# Fitting a nanobody to a phosphopantetheine-binding protein

How does a binder cover an oily patch that is bordered by negative charge? That is the problem posed by this phosphopantetheine-binding protein from Pseudomonadota. The site spans helix and loop, mixing leucine, methionine and phenylalanine with aspartate and glutamate. The hydrophobic side chains gain from being buried, while the acids need water or a polar partner.

Target sequence: METLELLQEFIKRRVPNPPENVTLESKLEEVGVDSLTLLDLMFDMEDKFGVRMPDDLPRPETVGELIEIFEKLKPADAAIPNE

Starting nanobody: QVQLQESGGGLVQAGGSLTLSCAVSGLLFILFAMGWFRQAPGKEREFVAAIDPRGRGTYYTDSVKGRFTISRDNAKNTVFLQMNSLKPEDTAVYYCAAQRVRRDGVGLGPEEFKYWGQGTQVTVSS

Structure prediction before any mutation:
């Protein structure tokens, strides 16, 4: 499953009125991902990838920036679905 | 570079007030619980106050409850300690500290905090 699809599913699950068009250019606050939502998302991704987020990440502002963070954090073999 | 920089310490008379600030850089601040500790001469560093990143939980040692208030400004990456009704027993070096938050909450021991400031002296005269 692509990282964008994972994020879209997370937004649908946790944001009460999610926008229909979430693109890489979408601003996180505009799609309903505020600082508390971002913290919960970080926890979920740590659990999914079995990793710990670095302490010194820049704060992402767009969906694309958030995806870049997650892509850098994936284990080398995280692209293998349903291990 | 992770930096925690305290400010606002100084000399104040008993009954007075001070506000400590701690500016944080080099961390994604919303992932961290923030705390204040203090150490008087010849004593171990002791917990004073902590605040979780969501602002839902604040924690205080018993001797400061009702007198001290911890708060944070996530937009400015800053945590504050408002100290009112100061007593000579509050005299210490005050340290800002940061703990990466986990789902199971905030630990209050100094061993739970990874990042520390240099400290700021608070002196309360009688």
């Amino acid at each position: 499953m692509e990282t964008l699809e994972l994020l879209q599913e997370f937004i649908k699950r946790r944001v009460p009125n999610p926008p229909e068009n979430v693109t890489l250019e979408s601003k996180l606050e505009e799609v309903g991902v505020d600082s508390l939502t971002l913290l919960d998302l970080m926890f979920d991704m740590e659990d999914k990838f079995g990793v710990r987020m670095p302490d010194d990440l820049p704060r992402p502002e767009t969906v694309g920036e958030l995806i870049e963070i997650f892509e850098k954090l994936k284990p080398a073999d995280a692209a293998i679905p349903n291990e | 570079q992770v930096q925690l920089q305290e400010s606002g310490g100084g000399l104040v008379q008993a009954g007075g007030s001070l506000t400590l600030s701690c500016a944080v850089s080099g961390l994604l601040f919303i992932l961290f619980a923030m705390g204040w500790f203090r150490q008087a001469p010849g004593k171990e560093r002791e917990f004073v106050a902590a605040i979780d990143p969501r602002g839902r939980g604040t924690y205080y040692t018993d001797s400061v409850k009702g007198r001290f208030t911890i708060s944070r400004d996530n937009a400015k990456n800053t945590v504050f300690l408002q100290m009112n009704s100061l007593k000579p027993e509050d005299t210490a070096v005050y340290y800002c500290a940061a703990q990466r938050v986990r789902r199971d909450g905030v630990g209050l021991g100094p061993e739970e905090f990874k990042y520390w400031g240099q400290g700021t002296q608070v002196t309360v005269s009688s």

Nothing here comes from the lab: the structures are computed, and so is the score that judges each change in binding. Residues are numbered sequentially along each chain, without antibody numbering. All mutations are in the nanobody, and each mutant is compared with the parent, the best design so far.

## The three CDR loops at the site

Q: CDR2's R54 packs on the target's L36 and L39 and forms a salt bridge with its D40. CDR3's Y115 lies against the target's D55 and hydrogen-bonds to it. What follows from R to Q at position 54 with Y to I at position 115?

A: The mutant ranks lower and is set aside. Its placement on the target is too uncertain to read new contacts. Glutamine lacks arginine's charge and isoleucine has no hydroxyl, so either mutation could deprive a target acid of its partner.

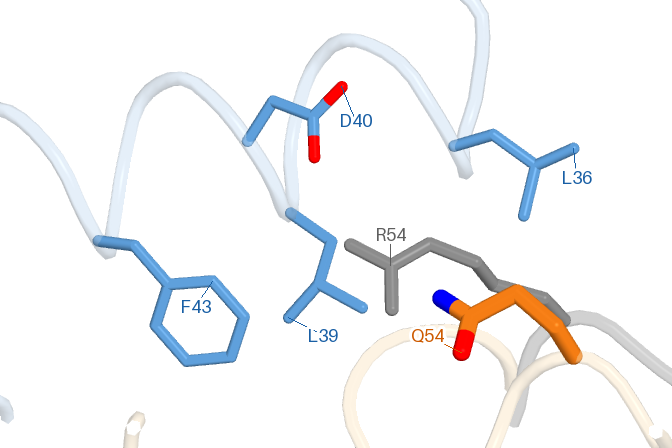
R to Q at position 54 near the target's L36, L39, D40 and F43, with the old side chain gray, the new one orange and target residues blue. Each close-up shows one of several predicted models, with close polar atoms joined by dashes; the text goes by what most predictions agree on, which may be fewer bonds.

Q: In CDR1, I30 rests on the target's L38, and F32 on its D55. How does I to V at position 30 fare alongside F to L at position 32?

A: This is a poorer predicted binder, with no reliable docked position. Both side chains shrink, which may loosen the loop's fit, but their effects cannot be separated.

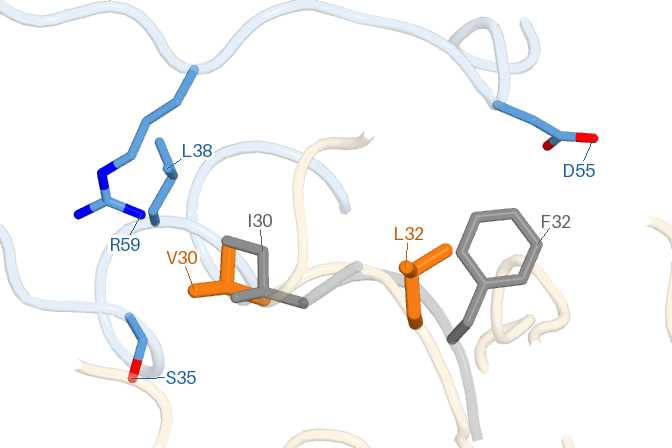
I to V at position 30 and F to L at position 32, with the target's S35, L38, D55 and R59.

Q: The nanobody's G26 only grazes the target's D55 and D56, while F32 packs on that D55. What about G to Q at position 26 with F to L at position 32?

A: Predicted affinity is lower, and again no pose can be trusted. Sharing a mutation with the previous mutant casts suspicion on the loss of the ring at 32, although replacing a flexible glycine could also strain CDR1.

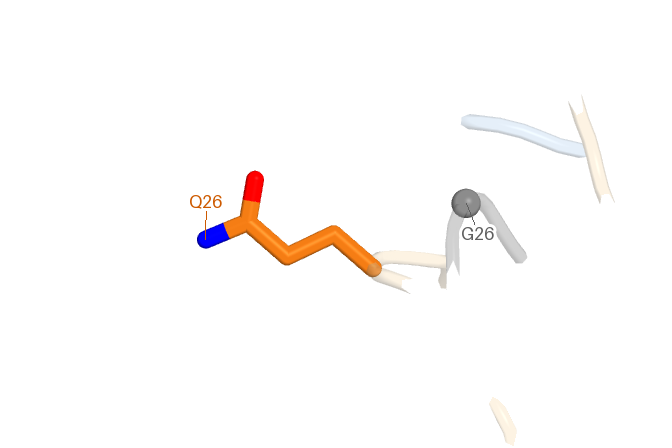
G to Q at position 26, laid onto the parent's pose, with no target residue near enough to draw.

Q: CDR3's V101 makes only glancing contact with the target's L39 and F43. What does V to I at position 101 do?

A: The mutant ranks about level with the parent, which stays. Isoleucine brushes the same residues just as lightly, so its extra carbon apparently adds no useful packing.

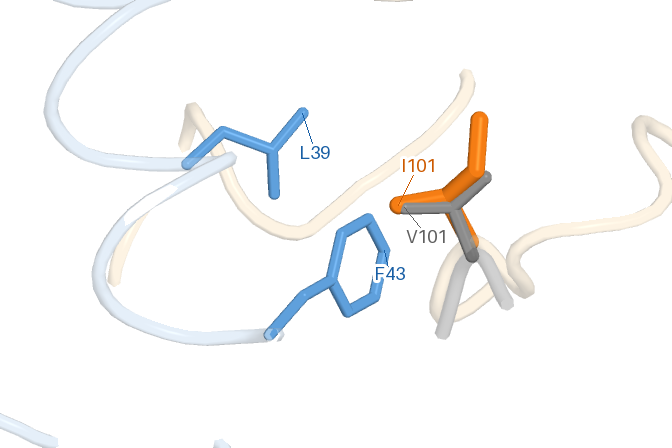
V to I at position 101, beside the target's L39 and F43.

Q: CDR3's K114 forms a salt bridge with the target's D55. What is the effect of K to R at position 114?

A: Predicted affinity is essentially unchanged, and lysine stays. The arginine hardly reaches the target's D55, suggesting that this salt bridge is dispensable, at least while a positive charge remains nearby.

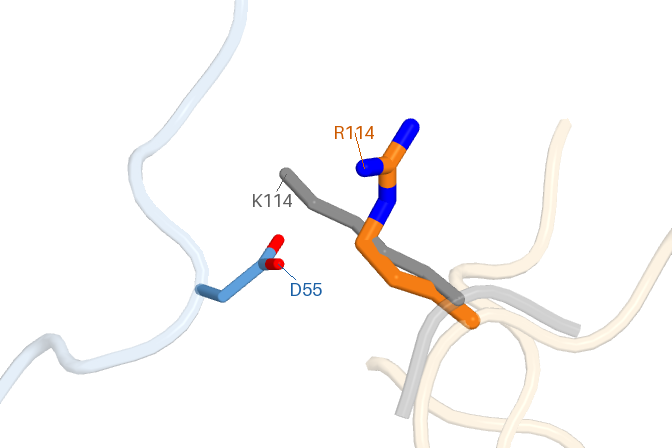
K to R at position 114, with the target's D55.

Q: CDR1's L27 and F32 both pack on the target's D55. How does the model judge L to V at position 27 with F to V at position 32?

A: The mutant is inferior by the score and has no dependable pose. Short, branched valines may leave the loop less well fitted to the target. Every mutant lacking F32 has ranked lower, but each carries another mutation, so the ring's importance remains an inference.

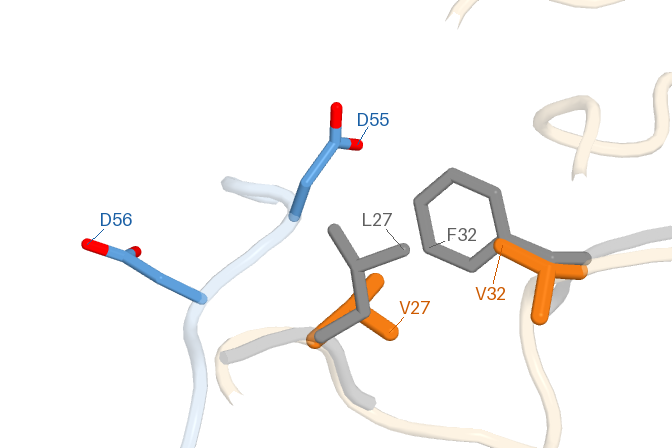
L to V at position 27 and F to V at position 32, near the target's D55 and D56.

## CDR3, CDR1 and the hydrophobic patch

Q: G105 in CDR3 has no lasting contact with the target. What happens with G to D at position 105?

A: The mutant ranks higher and becomes the parent. The aspartate makes no steady contact either, but CDR1's L31, which lay on the target's M42, now also packs on its F43 and M53. Replacing glycine may restrict CDR3 and shift how the nanobody sits, though the contacts do not establish a mechanism.

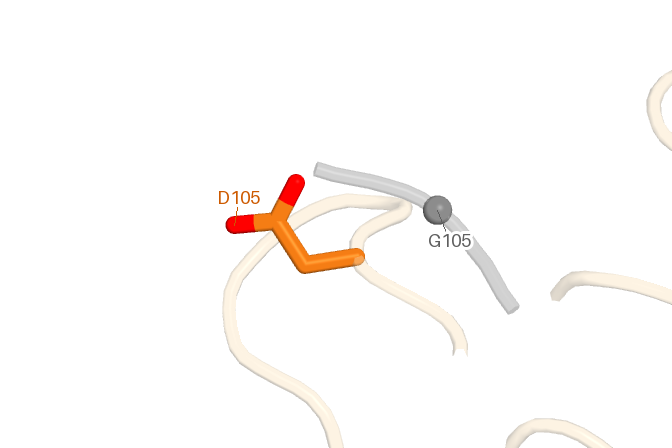
G to D at position 105, with no target residue within drawing range.

Q: The nanobody's L28 now packs on the target's L57 and R59 and makes a backbone hydrogen bond with its D55. L31 covers the target's M42, F43 and M53. What comes of L to F at position 28 with L to M at position 31?

A: The result is a better predicted binder, and both mutations carry forward. F28 keeps the old contacts and adds the target's M42 and P60, while M31 extends its coverage to the target's L39. A broad ring and a flexible, unbranched chain probably fill the hydrophobic surface more completely than the leucines did, though neither can be credited alone.

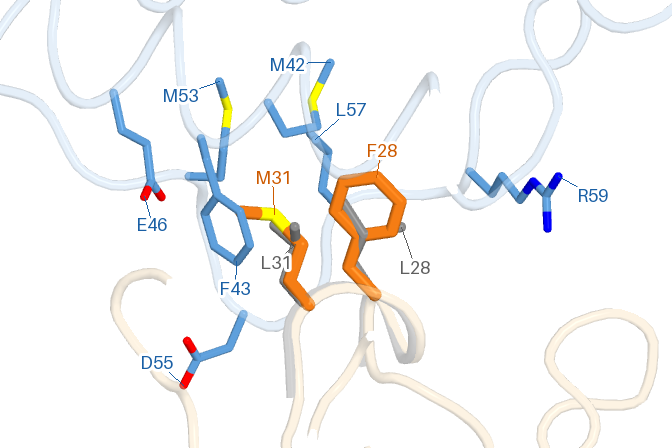
L to F at position 28 and L to M at position 31, among the target's M42, F43, E46, M53, D55, L57 and R59.

Q: CDR3's R103 packs on the target's F43, hydrogen-bonds to that residue's backbone and forms salt bridges with the target's D44 and D47. Its neighbor D104 makes no steady contact. How does R to H at position 103 fare with D to S at position 104?

A: The score hardly moves, so the parent stands. H103 still packs on the target's F43 and hydrogen-bonds to its D47, while S104 finds no partner. The arginine's salt bridges may be worth little, perhaps because water competes for them.

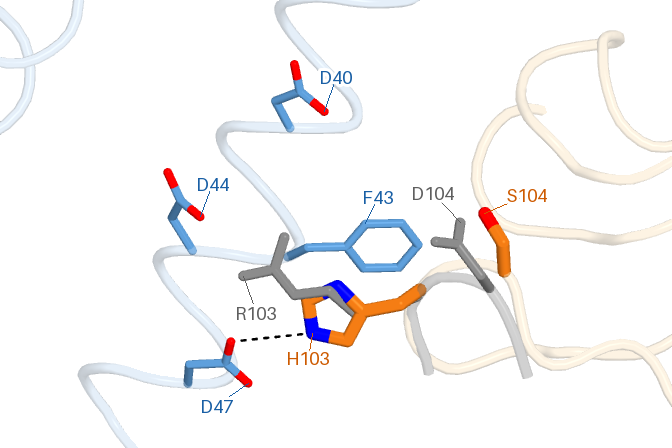
R to H at position 103 and D to S at position 104, with the target's D40, F43, D44 and D47.

Q: What about D to S at position 104 alone, where the aspartate has no regular target contact?

A: By the model, this mutant is about as likely to bind as the parent, and it is not kept. Serine also stays clear of the target. R103 loses its hydrogen bond to the backbone of the target's F43 at no evident cost.

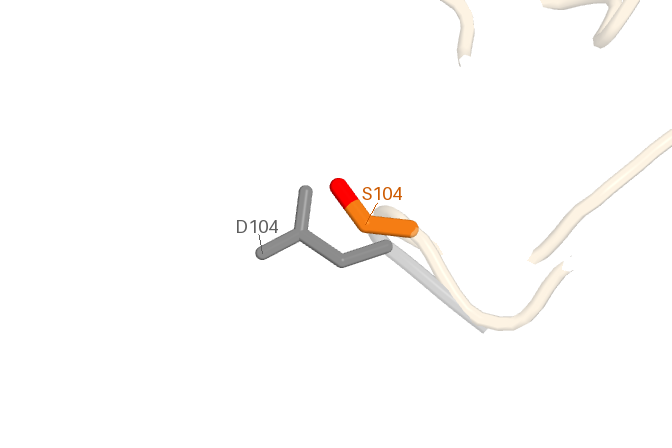
D to S at position 104, with no target residue close enough to show.

## Contacts around the target's M42, L39 and D55

Q: The nanobody's F28 packs on the target's M42, L57, R59 and P60, and its backbone bonds to the target's D55. Y115 packs on and hydrogen-bonds to that same aspartate. What follows from F to L at position 28 with Y to F at position 115?

A: Predicted affinity is far lower, and the parent stays. L28 loses the target's M42 and P60, and its backbone bond moves to the target's L57. F115 still touches the target's D55, but its ring has no hydroxyl to offer. L27 also leaves that aspartate, and R103 loses its bond to the target's backbone. Poorer packing and a lost polar anchor may both contribute.

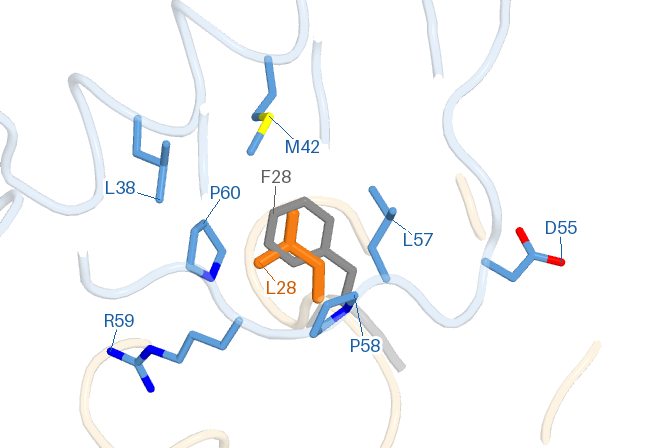
F to L at position 28, with the target's L38, M42, D55, L57, P58, R59 and P60.

Q: CDR2's P53 rests on the target's L39. What does P to N at position 53 do?

A: The mutant is less likely to bind, by the model, and is dropped. Asparagine keeps the contact, R54 now packs on the target's L39 too, and R103 loses its bond to the target's backbone. These shifts explain little. Proline may help by stiffening CDR2, or by offering a nonpolar face to the leucine.

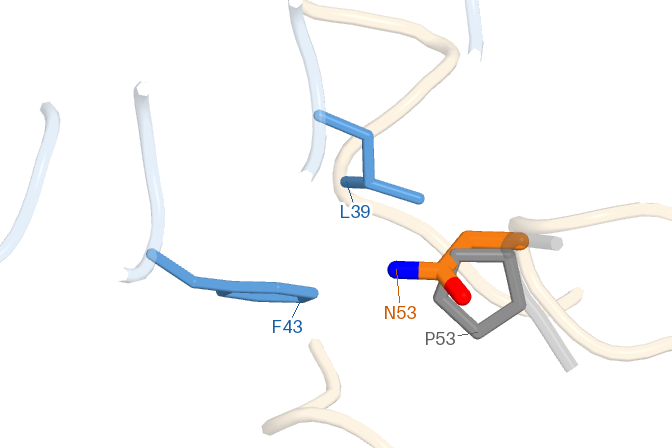
P to N at position 53, near the target's L39 and F43.

Q: The nanobody's L27 lies on the target's D55, while R103 engages the target's F43, D44 and D47. How does L to V at position 27 fare with R to V at position 103?

A: It ranks far lower and is discarded. V27 still packs on the target's D55, but V103 scarcely meets its F43 and cannot bond to the acids. R54 gains packing on the target's L39, and R102 a salt bridge with its E46, without making up the loss. Since histidine was tolerated at 103, valine may lack the necessary reach or polarity. Valine at 27, also present in an earlier poorer mutant, may share the blame.

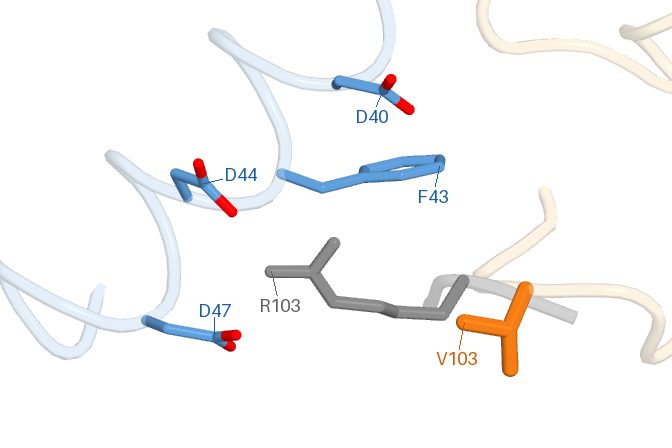
R to V at position 103, with the target's D40, F43, D44 and D47.

Q: The nanobody's L27 packs on the target's D55, and M31 on its L39, M42, F43 and M53. What comes of L to H at position 27 with M to Y at position 31?

A: This is a much poorer predicted binder, so the parent remains. H27 merely skims the target's D55, D56 and L57, while Y31 touches the same residues as methionine did. The nanobody's V2 and I30 pick up the target's D55 and S35, respectively, but F28 and R103 lose their bonds to the target's backbone, and P53 leaves its L39. A rigid, bulky tyrosine may push the interface out of register, though histidine could also be responsible.

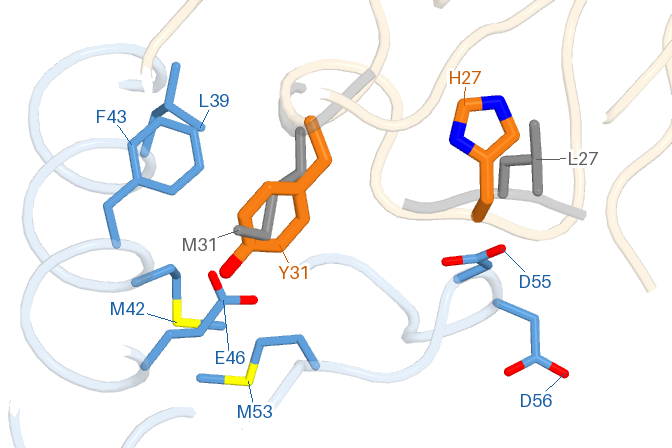
M to Y at position 31 and L to H at position 27, with the target's L39, M42, F43, E46, M53, D55 and D56.

## CDR3 beside the target's F43

Q: The nanobody's R103 contacts the target's F43, D44 and D47, whereas E112 has no steady contact. What is the effect of R to H at position 103 with E to D at position 112?

A: The mutant and the parent rank about equally, and neither mutation is kept. H103 again packs on the target's F43 and hydrogen-bonds to its D47. D112 remains out of contact, which probably explains why shortening it matters little.

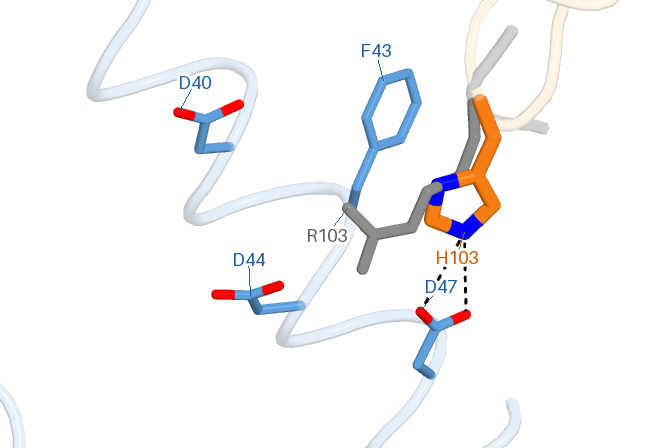
R to H at position 103, beside the target's D40, F43, D44 and D47.

Q: What does R to H at position 103 do alone, replacing the arginine that packs on the target's F43 and pairs with its D44 and D47?

A: Predicted affinity stays much the same, as does the parent. Here histidine keeps only a hydrogen bond to the target's D47. With the mutation isolated, the arginine's salt bridges do appear replaceable.

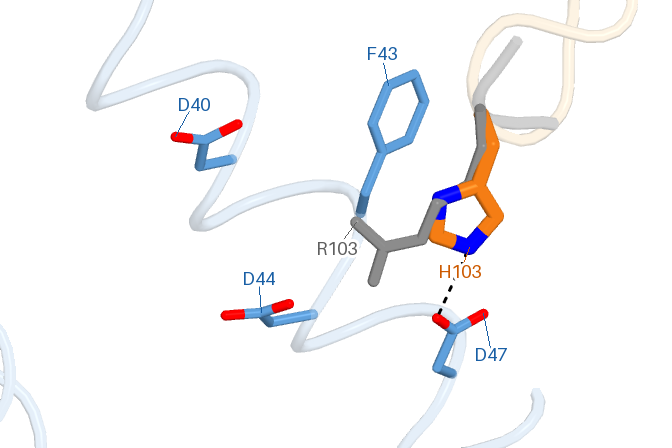
R to H at position 103 as a single mutation, with the target's D40, F43, D44 and D47.

Q: The nanobody's V101 lightly brushes the target's F43, and R103 contacts the target's F43, D44 and D47. How does V to A at position 101 fare with R to H at position 103?

A: The mutant is superior by the score and becomes the parent. A101 still only grazes the target's F43, while H103 and now R102 pack on it. Framework residue N74 gains packing and a hydrogen bond with the target's S35, and P53 leaves its L39. Histidine alone made no difference, which points to alanine, by itself or in combination. The smaller side chain may let the loop settle differently.

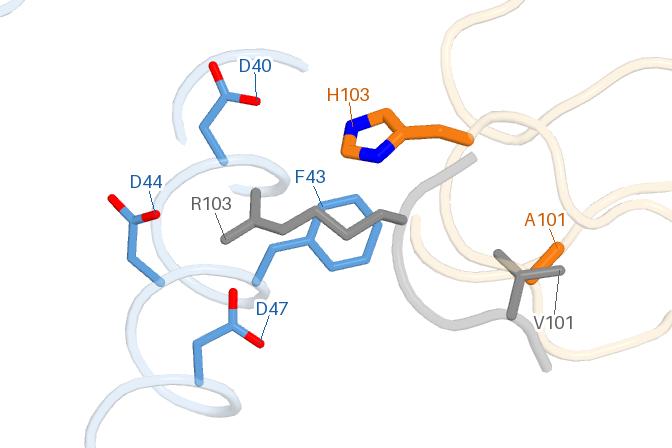
R to H at position 103 and V to A at position 101, near the target's D40, F43, D44 and D47.

## What this target wants from a binder

That last mutant is the best design overall, carrying F28, M31, A101, H103 and D105. It ranks far higher than the starting nanobody, although its predicted interface is only moderately confident.

Final nanobody: QVQLQESGGGLVQAGGSLTLSCAVSGLFFIMFAMGWFRQAPGKEREFVAAIDPRGRGTYYTDSVKGRFTISRDNAKNTVFLQMNSLKPEDTAVYYCAAQRARHDDVGLGPEEFKYWGQGTQVTVSS

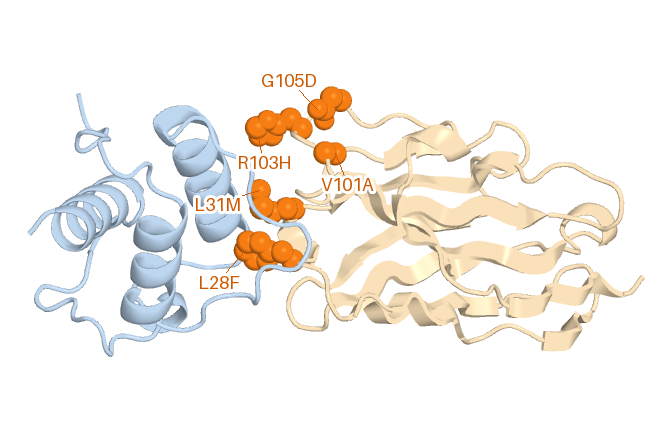
The whole final complex, with the target pale blue, the nanobody pale orange and side chains that differ from the start as orange spheres.

The predictions favor a close hydrophobic fit from CDR1. An aromatic F28 covers the target's L38, M42, L57, R59 and P60, a flexible M31 spans its L39, M42, F43 and M53, and I30 rests on its L38 and L39.

They also favor surrounding the target's D55, with packing from L27 and F32, a backbone bond from F28 and a hydrogen bond from Y115. The nanobody's R100 and K114 supply positive charge there, though R100 was never varied and arginine serves equally at 114. At the other acids, R54 pairs with the target's D40, R100 with its E46, and R102 with its E46 and D47.

Near the target's F43, the model prefers a small residue at 101 alongside histidine at 103. It also prefers aspartate to glycine at 105 and proline to asparagine at 53, possibly for loop shape.

The predictions argue against shrinking the side chains at 27, 28 and 32, removing the hydroxyl at 115 or the charge at 54, and placing tyrosine at 31 or valine at 103. Each of these warnings comes from a double mutant, so it applies most firmly to the pair that was tried.